Q: The target is the CBM3 domain of endoglucanase F from Acetivibrio thermocellus.

Target sequence: TPGEEFYVEAAVNAAGPGFVNIKASIINKSGWPARGSDKLSAKYFVDISEAVAKGITLDQITVQSTTNGGAKVSQLLPWDPDNHIYYVNIDFTGINIFPGGINEYKRDVYFTITAPYGEGNWDNTNDFSFQGLEQGFTSKKTEYIPLYDGNVRVWGKVPD

Starting minibinder: DFLARTARNIQEAAESDDPEEKHDFLKNLIETFERVKNPVYKEEFKAFKKILEKLLKEAEEELRREAARRH

Backbone model:
């Protein structure tokens, strides 16, 4: 749609053996025409092949989010389970995000994915959504965390 | 190096002049370290958590001062 821009910015707060802590910002800067949405959601994709190889089951990998901007943040959901691709769903359904206002054009969400501790149990570098993210305060625009308006992808890419 | 990157990131948080963003970052990192159980880095995580809790208190005090100045 011409003149509309929905997008995601993100940064890594911390990442290490067995975990990643992500800040994601869901941003509506649509401007021709400007529009709100109360059905926005984003997907953070992971590849759990290394965990599966170690015998770690999906229920041993947990997602936690307490500063969530009003979102419902899921546990890992299947995207392509035969290839071990899963995602965290960050769901702002029922929360209107619209361009304009001081704090109404964006929502920030923090979440942590944790696996059982052990060498080789978790590898952030093979995760689709981890691409291009930097550790620090400054979030940057990323195409690897797609944004949906209802069922329509309005920003970003999904893994093949 | 995980430990060096974590120490640098905590230092960046300490230098932030945005108390709300600093607060959210510190709170979420503390919660992350409470959830992640790492027997190899157990003492380092405890030390980071102590530093983070001190910085979080400072951020909370700044937010309270800002709220008081508005009213």

A: Every structure and binding outcome discussed here is a computational prediction, not a measurement.

Q: The first step is R5S/T6N/T32H. Binder Arg5 and Thr6 graze target Gln135, while binder Thr32 rests on target Phe19 and hydrogen-bonds to Asn21 and Thr112. Judge this variant: does predicted binding drop?

A: Yes, it drops, so the starting design remains the baseline. Ser5 and Asn6 hydrogen-bond to target Gln135, but His32 loses the bond to target Asn21. Its ring may fit less well than threonine, though no substitution is tested alone.

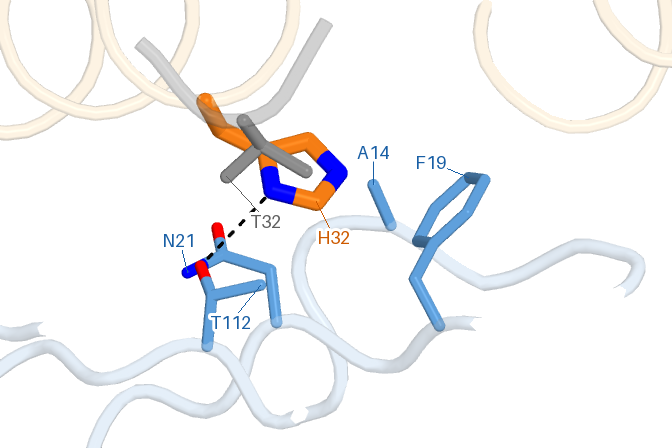
T32H beside target Phe19, Asn21 and Thr112, with the old side chain gray, the new one orange and target residues blue. These views use one predicted model apiece and draw its polar contacts as dashes; the description keeps to bonds found in a majority of the models.

Q: In T6I/E31D/N38S, binder Thr6 starts out grazing target Gln135, Glu31 bonding to target Thr66, and Asn38 touching target Tyr117. Would you keep the variant or drop it?

A: Keep it; predicted binding improves, making this the baseline. Ile6 settles against target Ala14, while Asp31 and Ser38 retain their predecessors' partners. The new nonpolar contact plausibly helps, but the credit can't be divided.

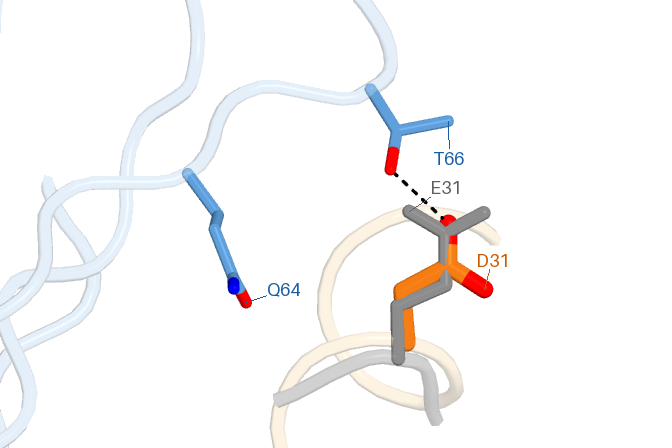
E31D beside target Gln64 and Thr66.

Q: E21A/L29M replaces binder Glu21, which forms a salt bridge with target Lys23 and touches Phe137, and binder Leu29, which brushes target Ala14 and Asn21. Is it predicted to bind worse than the baseline?

A: No, they're comparable, and the baseline stays. Ala21 still touches target Phe137, and Met29 reaches target Asn13. The lost salt bridge may be worth little, as is common when water competes for the charges.

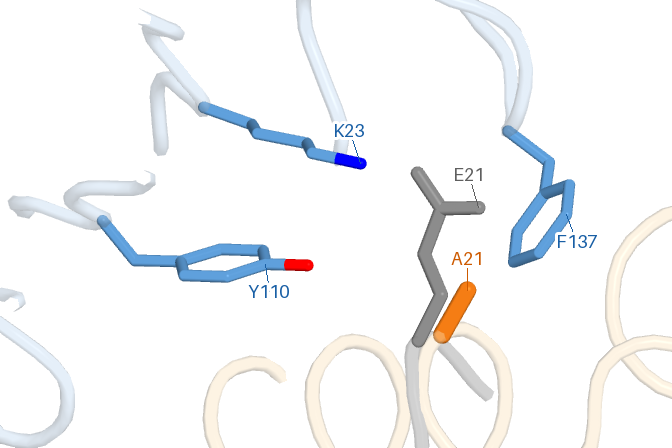
E21A with target Lys23, Tyr110 and Phe137.

Q: Now H23V/L29M/V36L. In the binder, His23 has no lasting target contact, Leu29 brushes target Ala14 and Asn21, and Val36 lies against target Phe19. True or false: predicted binding falls below the baseline's.

A: True, so none is carried forward. Met29 meets target Asn13 and Leu36 stays on target Phe19, while binder Asn28 loses a bond to target Thr67's backbone. The contacts don't identify a culprit.

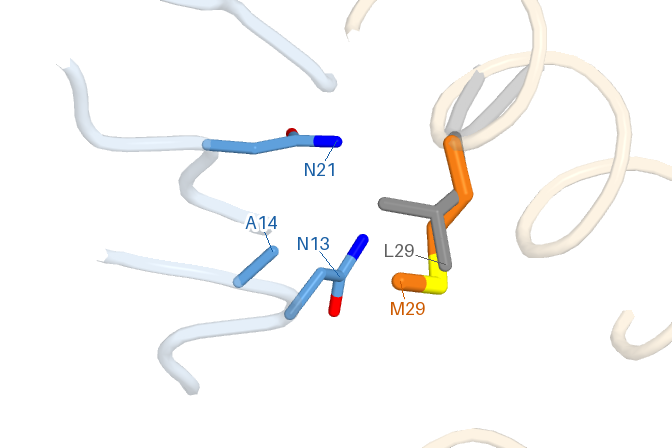
L29M with target Asn13, Ala14 and Asn21.

Q: Judge N9Y/N28F/S38I. Binder Asn9 bonds to the target backbone at Asn13 and Gly136, binder Asn28 to target Asn21 and Thr67, and binder Ser38 touches target Tyr117. Does predicted binding drop?

A: Yes, steeply, and the baseline stands. The binder can't be placed reliably, so its new contacts are unknown. Swapping small hydrogen-bonding residues for aromatic rings on both contacting helices may crowd the interface.

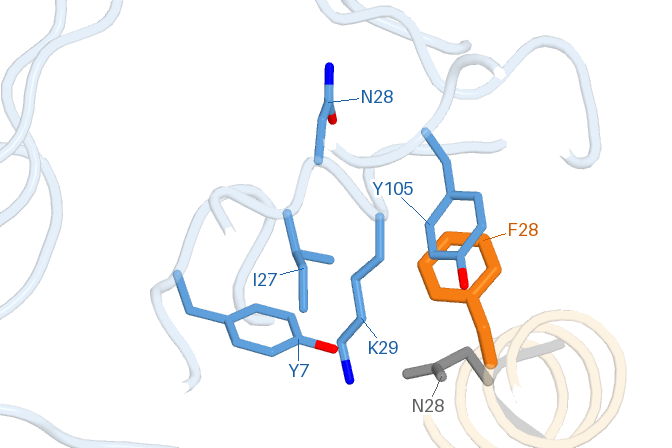
N28F, with the old binder laid onto the new pose, near target Tyr7, Ile27 and Tyr105.

Q: I6F/N9W/N28T changes those same two bonding asparagines, plus binder Ile6, which sits on target Ala14. Keep it or drop it?

A: Drop it; predicted binding suffers badly. Again, no trustworthy arrangement emerges. Two large rings one turn apart on the first helix may not fit against the target's strand, though Thr28 could contribute.

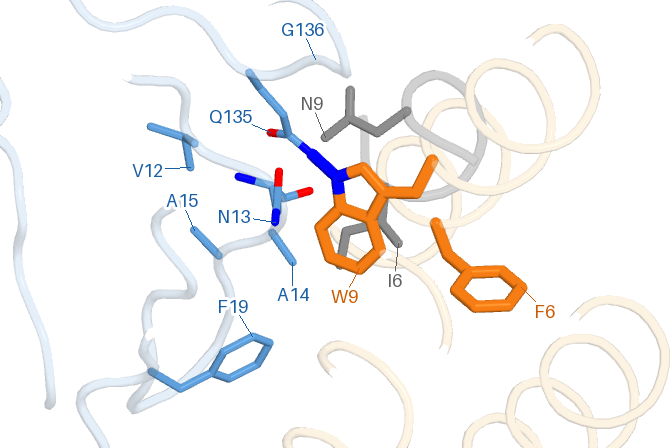
N9W and I6F near target Asn13, Ala14 and Gly136.

Q: E21A/V36L alters binder Glu21, partner of target Lys23 and Phe137, and binder Val36, on target Phe19. Is its modelled binding worse than the baseline's?

A: No, about equal, so nothing is adopted. Ala21 and Leu36 each keep their phenylalanine contact. The salt bridge again looks dispensable, although new hydrogen bonds elsewhere may compensate.

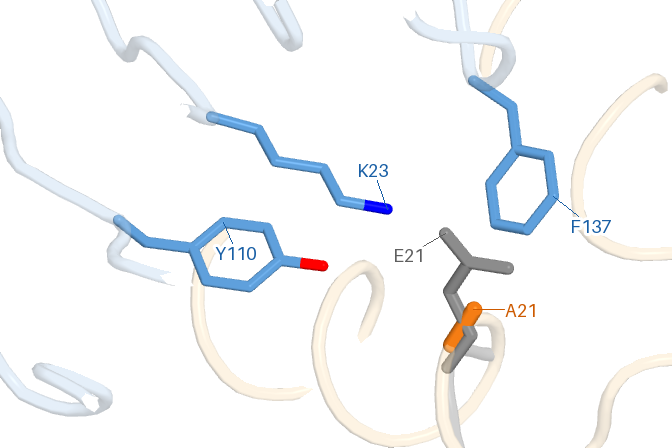
E21A beside target Lys23 and Phe137.

Q: V36L/E53K changes binder Val36, the loop residue on target Phe19, and binder Glu53, on the third helix without a regular target partner. True or false: it is predicted to bind less well.

A: False; it is expected to bind better and becomes the baseline. Leu36 stays on target Phe19, joined by binder Phe33, while Lys53 makes no lasting contact. Fuller coverage of that ring may help, but V36L brought no gain in earlier combinations, so an indirect effect of Lys53 is possible.

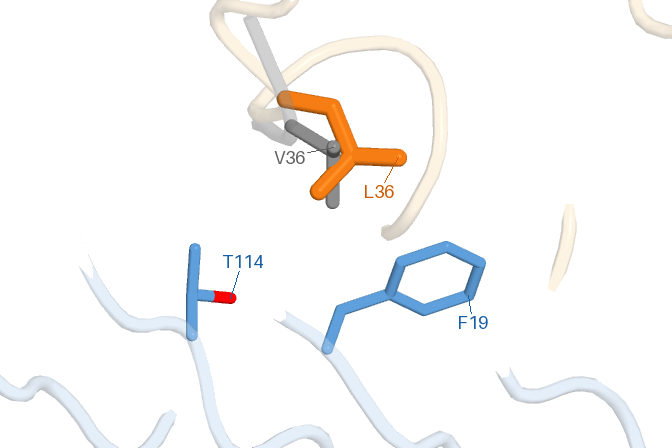
V36L with target Phe19 and Thr114.

Q: Judge I6M/R35L/L36I, where binder Ile6, Arg35 and Leu36 touch target Ala14, Gln64 and Phe19, respectively. Does predicted binding drop?

A: Yes, sharply, so the baseline is retained. All three keep their partners, with Leu35 adding target Thr112 and Ile36 target Tyr117. Binder Phe2, Asn9 and Asn28 lose contacts, suggesting a shifted fit, but that hardly explains so large a fall.

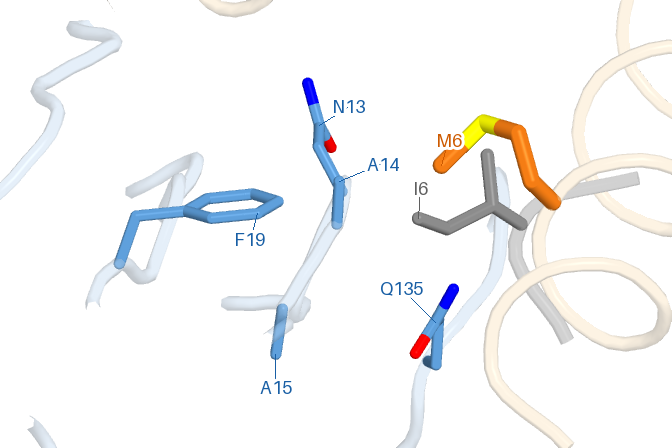
I6M near target Asn13, Ala14 and Ala15.

Q: Next is N9T/D24N/L36P. Binder Asn9 bonds to target Asn13's backbone, while binder Asp24 and Leu36 lean on target Tyr110 and Phe19. Keep it or drop it?

A: Either way; predicted binding doesn't shift, and the baseline stays. Thr9 trades the bond for packing against target Asn13 and Phe137, Asn24 adds target Thr67, and Pro36 moves to target Thr114. Gains and losses may cancel.

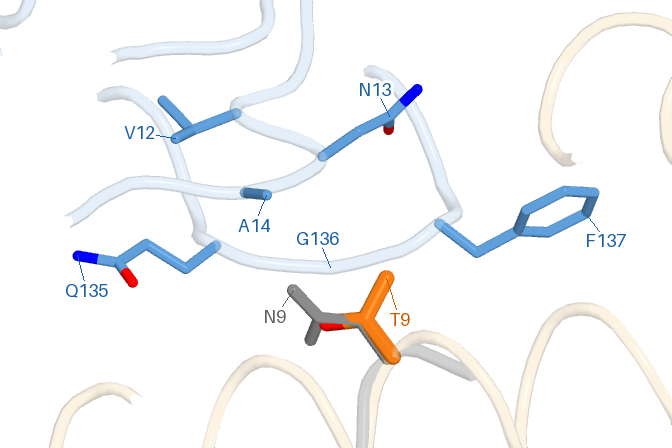
N9T with target Asn13, Gly136 and Phe137.

Q: F25W/L26F affects the second helix, where binder Phe25 lies against target Asn13 and Phe137 and binder Leu26 lacks a stable target contact. Is it predicted to bind worse?

A: No, better, and both substitutions enter the baseline. Trp25 keeps the packing and adds a hydrogen bond to target Asn13, while Phe26 finds no target partner. Tryptophan's broad ring and NH donor probably suit this partly polar site, though Phe26 might help internally.

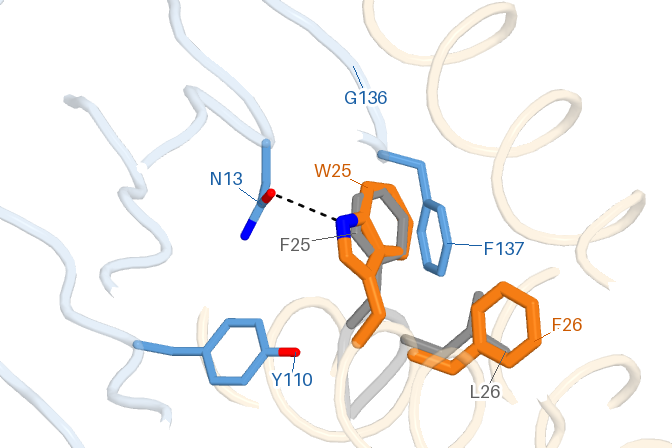
F25W and L26F with target Asn13, Tyr110 and Phe137.

Q: In E21A/H23V/E61A, only binder Glu21 starts with firm contacts, to target Lys23 and Phe137. True or false: predicted binding no longer matches the baseline's.

A: False; it is modelled to bind just as well, and the baseline is unchanged. Ala21 retains target Phe137, while Val23 and Ala61 stay out of steady contact. Once more, the charge pair seems optional.

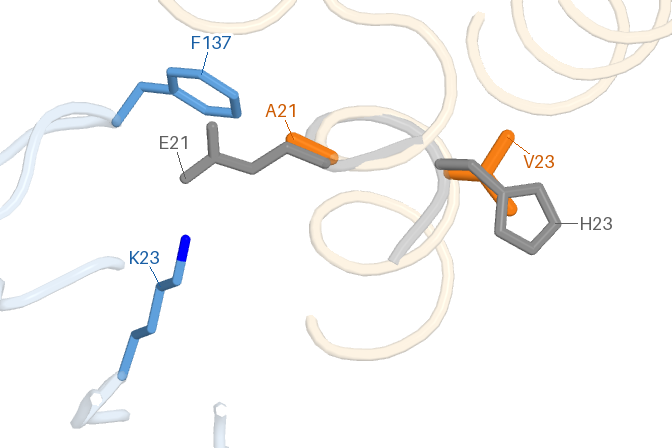
E21A and H23V with target Lys23 and Phe137.

Q: Judge N9H/D31Y. Binder Asn9 hydrogen-bonds to target Asn13's backbone, and binder Asp31 to target Thr66. Does computed binding drop?

A: Yes, and the variant is set aside. His9 bonds to target Gln135's backbone instead, and Tyr31 rests on target Thr66 without bonding. Binder Glu12 also loses its hold on target Phe137 and Thr138, so the rings may displace neighbouring interactions.

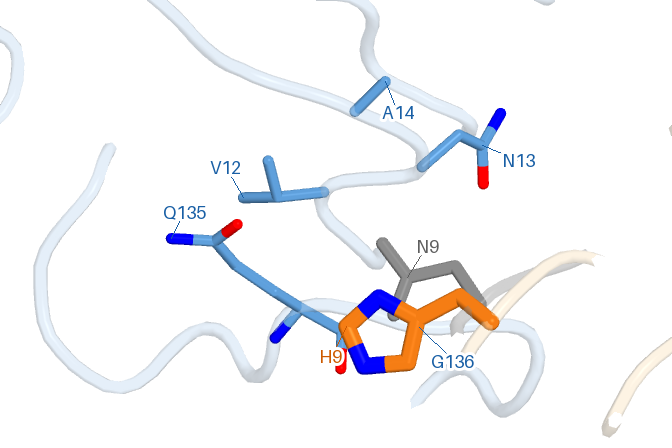
N9H with target Asn13, Gln135 and Gly136.

Q: N9I/R35H replaces binder Asn9, at target Asn13 and Gly136, and binder Arg35, currently bonded to target Gln64. Would you keep it?

A: Either way; predicted binding is similar, so the baseline continues. Ile9 lies against target Gln135 and Gly136, and His35 against target Gln64. Neither makes a hydrogen bond, suggesting that packing can stand in here.

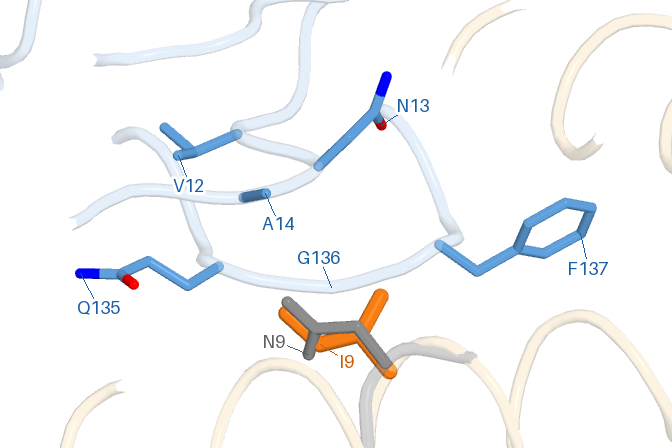
N9I near target Asn13, Gln135 and Gly136.

Q: Before R5Q/S16G/L52M, binder Arg5 skims target Gln135, Ser16 touches target Phe137, and Leu52 has no consistent target contact. Is the variant's predicted binding worse?

A: No, it's better, and this becomes the baseline. Gln5 nestles against target Gln135, while Gly16 hardly reaches target Phe137. Binder Asn9 gains a bond to target Gln135, and binder Leu29 and Phe33 engage target Ala14 and Phe19. The helices may seat more snugly, though which substitution matters is unresolved.

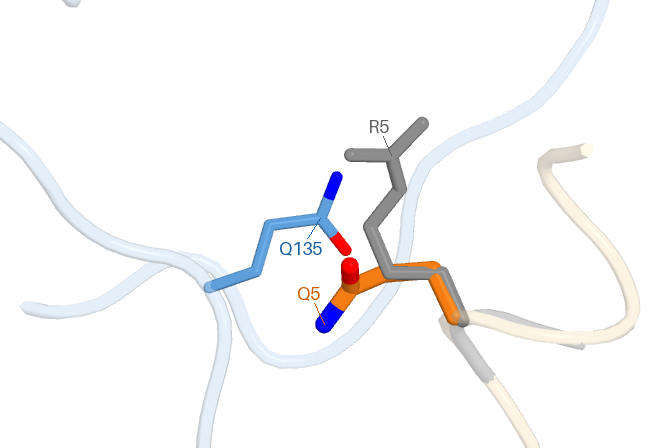
R5Q beside target Gln135.

Q: N28S/D31S shortens binder Asn28, which bonds to target Asn21 and touches Tyr110, and binder Asp31, which bonds to target Thr66. True or false: predicted binding weakens.

A: False; it stays level, leaving the baseline in place. The serines preserve those interactions, so a small hydroxyl side chain appears sufficient for this polar patch.

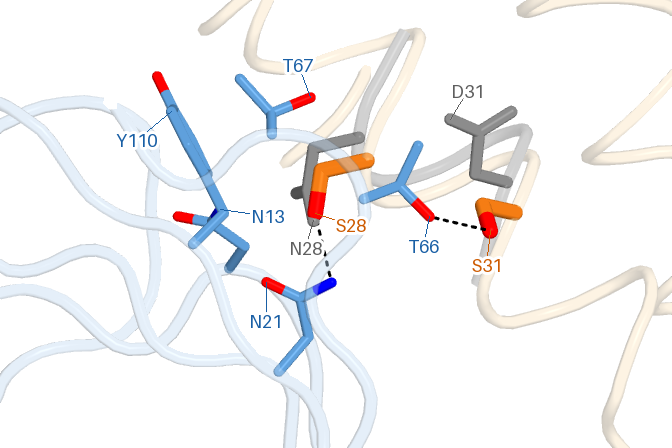
N28S and D31S with target Asn21, Thr66 and Tyr110.

Q: Judge L29M/R65E/A67R. Binder Leu29 contacts target Ala14 and Asn21; binder Arg65 and Ala67, on the third helix, have no steady target partners. Does predicted binding drop?

A: No, it holds steady, as does the baseline. Met29 touches target Asn13 and Ala14, apparently an even trade between nonpolar side chains. Neither new charge engages the target.

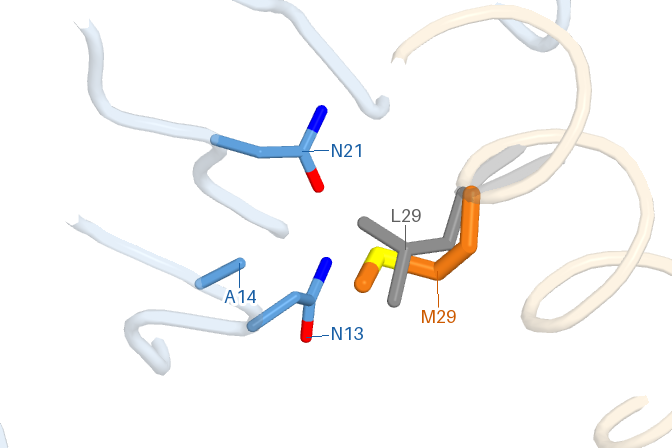
L29M beside target Asn13, Ala14 and Asn21.

Q: Consider I6M/W25N/D31N. Binder Ile6 touches target Ala14, Trp25 spans target Asn13 and Phe137, and Asp31 bonds to target Thr66. Keep it or drop it?

A: Drop it; predicted binding suffers greatly. Met6 stays on target Ala14, Asn31 merely touches target Thr66, and Asn25 leaves both of tryptophan's partners to bond with target Tyr110. Losing the aromatic surface is a likely cause, although I6M also featured in an earlier large decline.

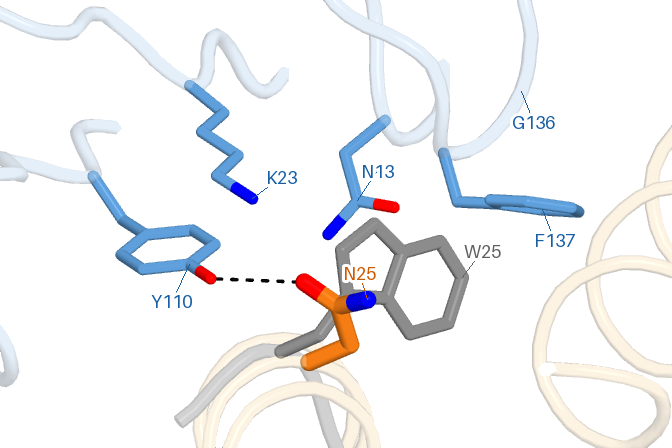
W25N with target Asn13, Tyr110 and Phe137.

Q: F2L/R35Q changes binder Phe2, lying over target Gly16 and Pro17, and binder Arg35, against target Gln64. Is it expected to bind worse than the baseline?

A: Yes, worse, so it isn't kept. Gln35 hydrogen-bonds to target Gln64 and Thr114, but Leu2 makes only glancing contact, and binder Ile6 and Leu29 leave target Ala14. Phenylalanine's flat ring may anchor that end of the first helix.

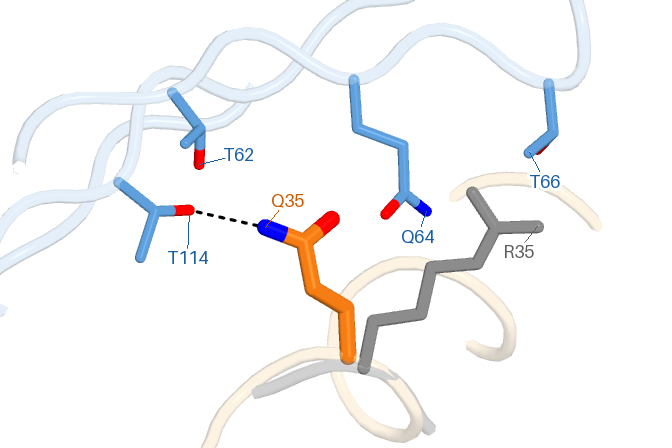
R35Q with target Gln64 and Thr114.

Q: Which design comes out best overall?

A: The one combining T6I/E31D/N38S, V36L/E53K, F25W/L26F and R5Q/S16G/L52M. It is predicted to bind far better than the start, with a confidently modelled interface.

Its sequence: DFLAQIARNIQEAAEGDDPEEKHDWFKNLIDTFERLKSPVYKEEFKAFKKIMKKLLKEAEEELRREAARRH

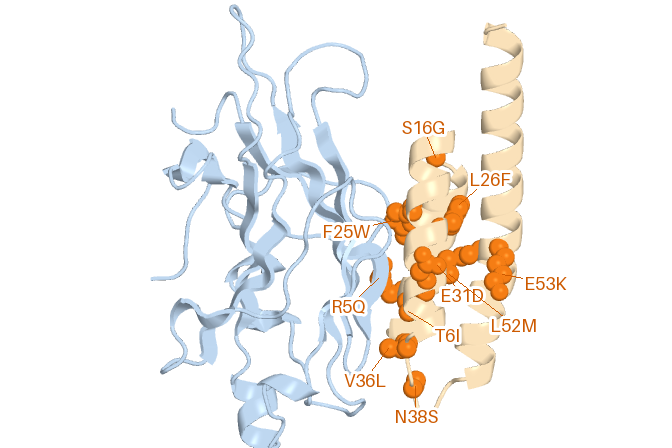
The final complex, with the target pale blue, the binder pale orange and side chains that differ from the start as orange spheres.

Q: What does this target want from a binder?

A: The predictions favor two helices that cover the target's exposed nonpolar groups and hydrogen-bond to its strands. Since substitutions came in groups, individual preferences are inferences. The favored binder has Phe2 over target Gly16 and Pro17, Ile6 and Leu29 on target Ala14, Phe33 and Leu36 on target Phe19, and Trp25 bridging target Asn13 and Phe137.

They also favor compact polar side chains at binder positions 28, 31 and 32, facing target Asn21, Thr66 and Thr112. Binder Gln5, Asn9 and Glu12 hold the target loop from Gln135 to Thr138. Position 9 tolerates threonine or isoleucine in the combinations tried, and the salt bridge from binder Glu21 seems expendable.

The predictions argue against rings at binder positions 9, 28, 31 and 32, and against giving up those at 2 and 25. Methionine at 6 is also suspect, having appeared only in variants with much weaker predicted binding.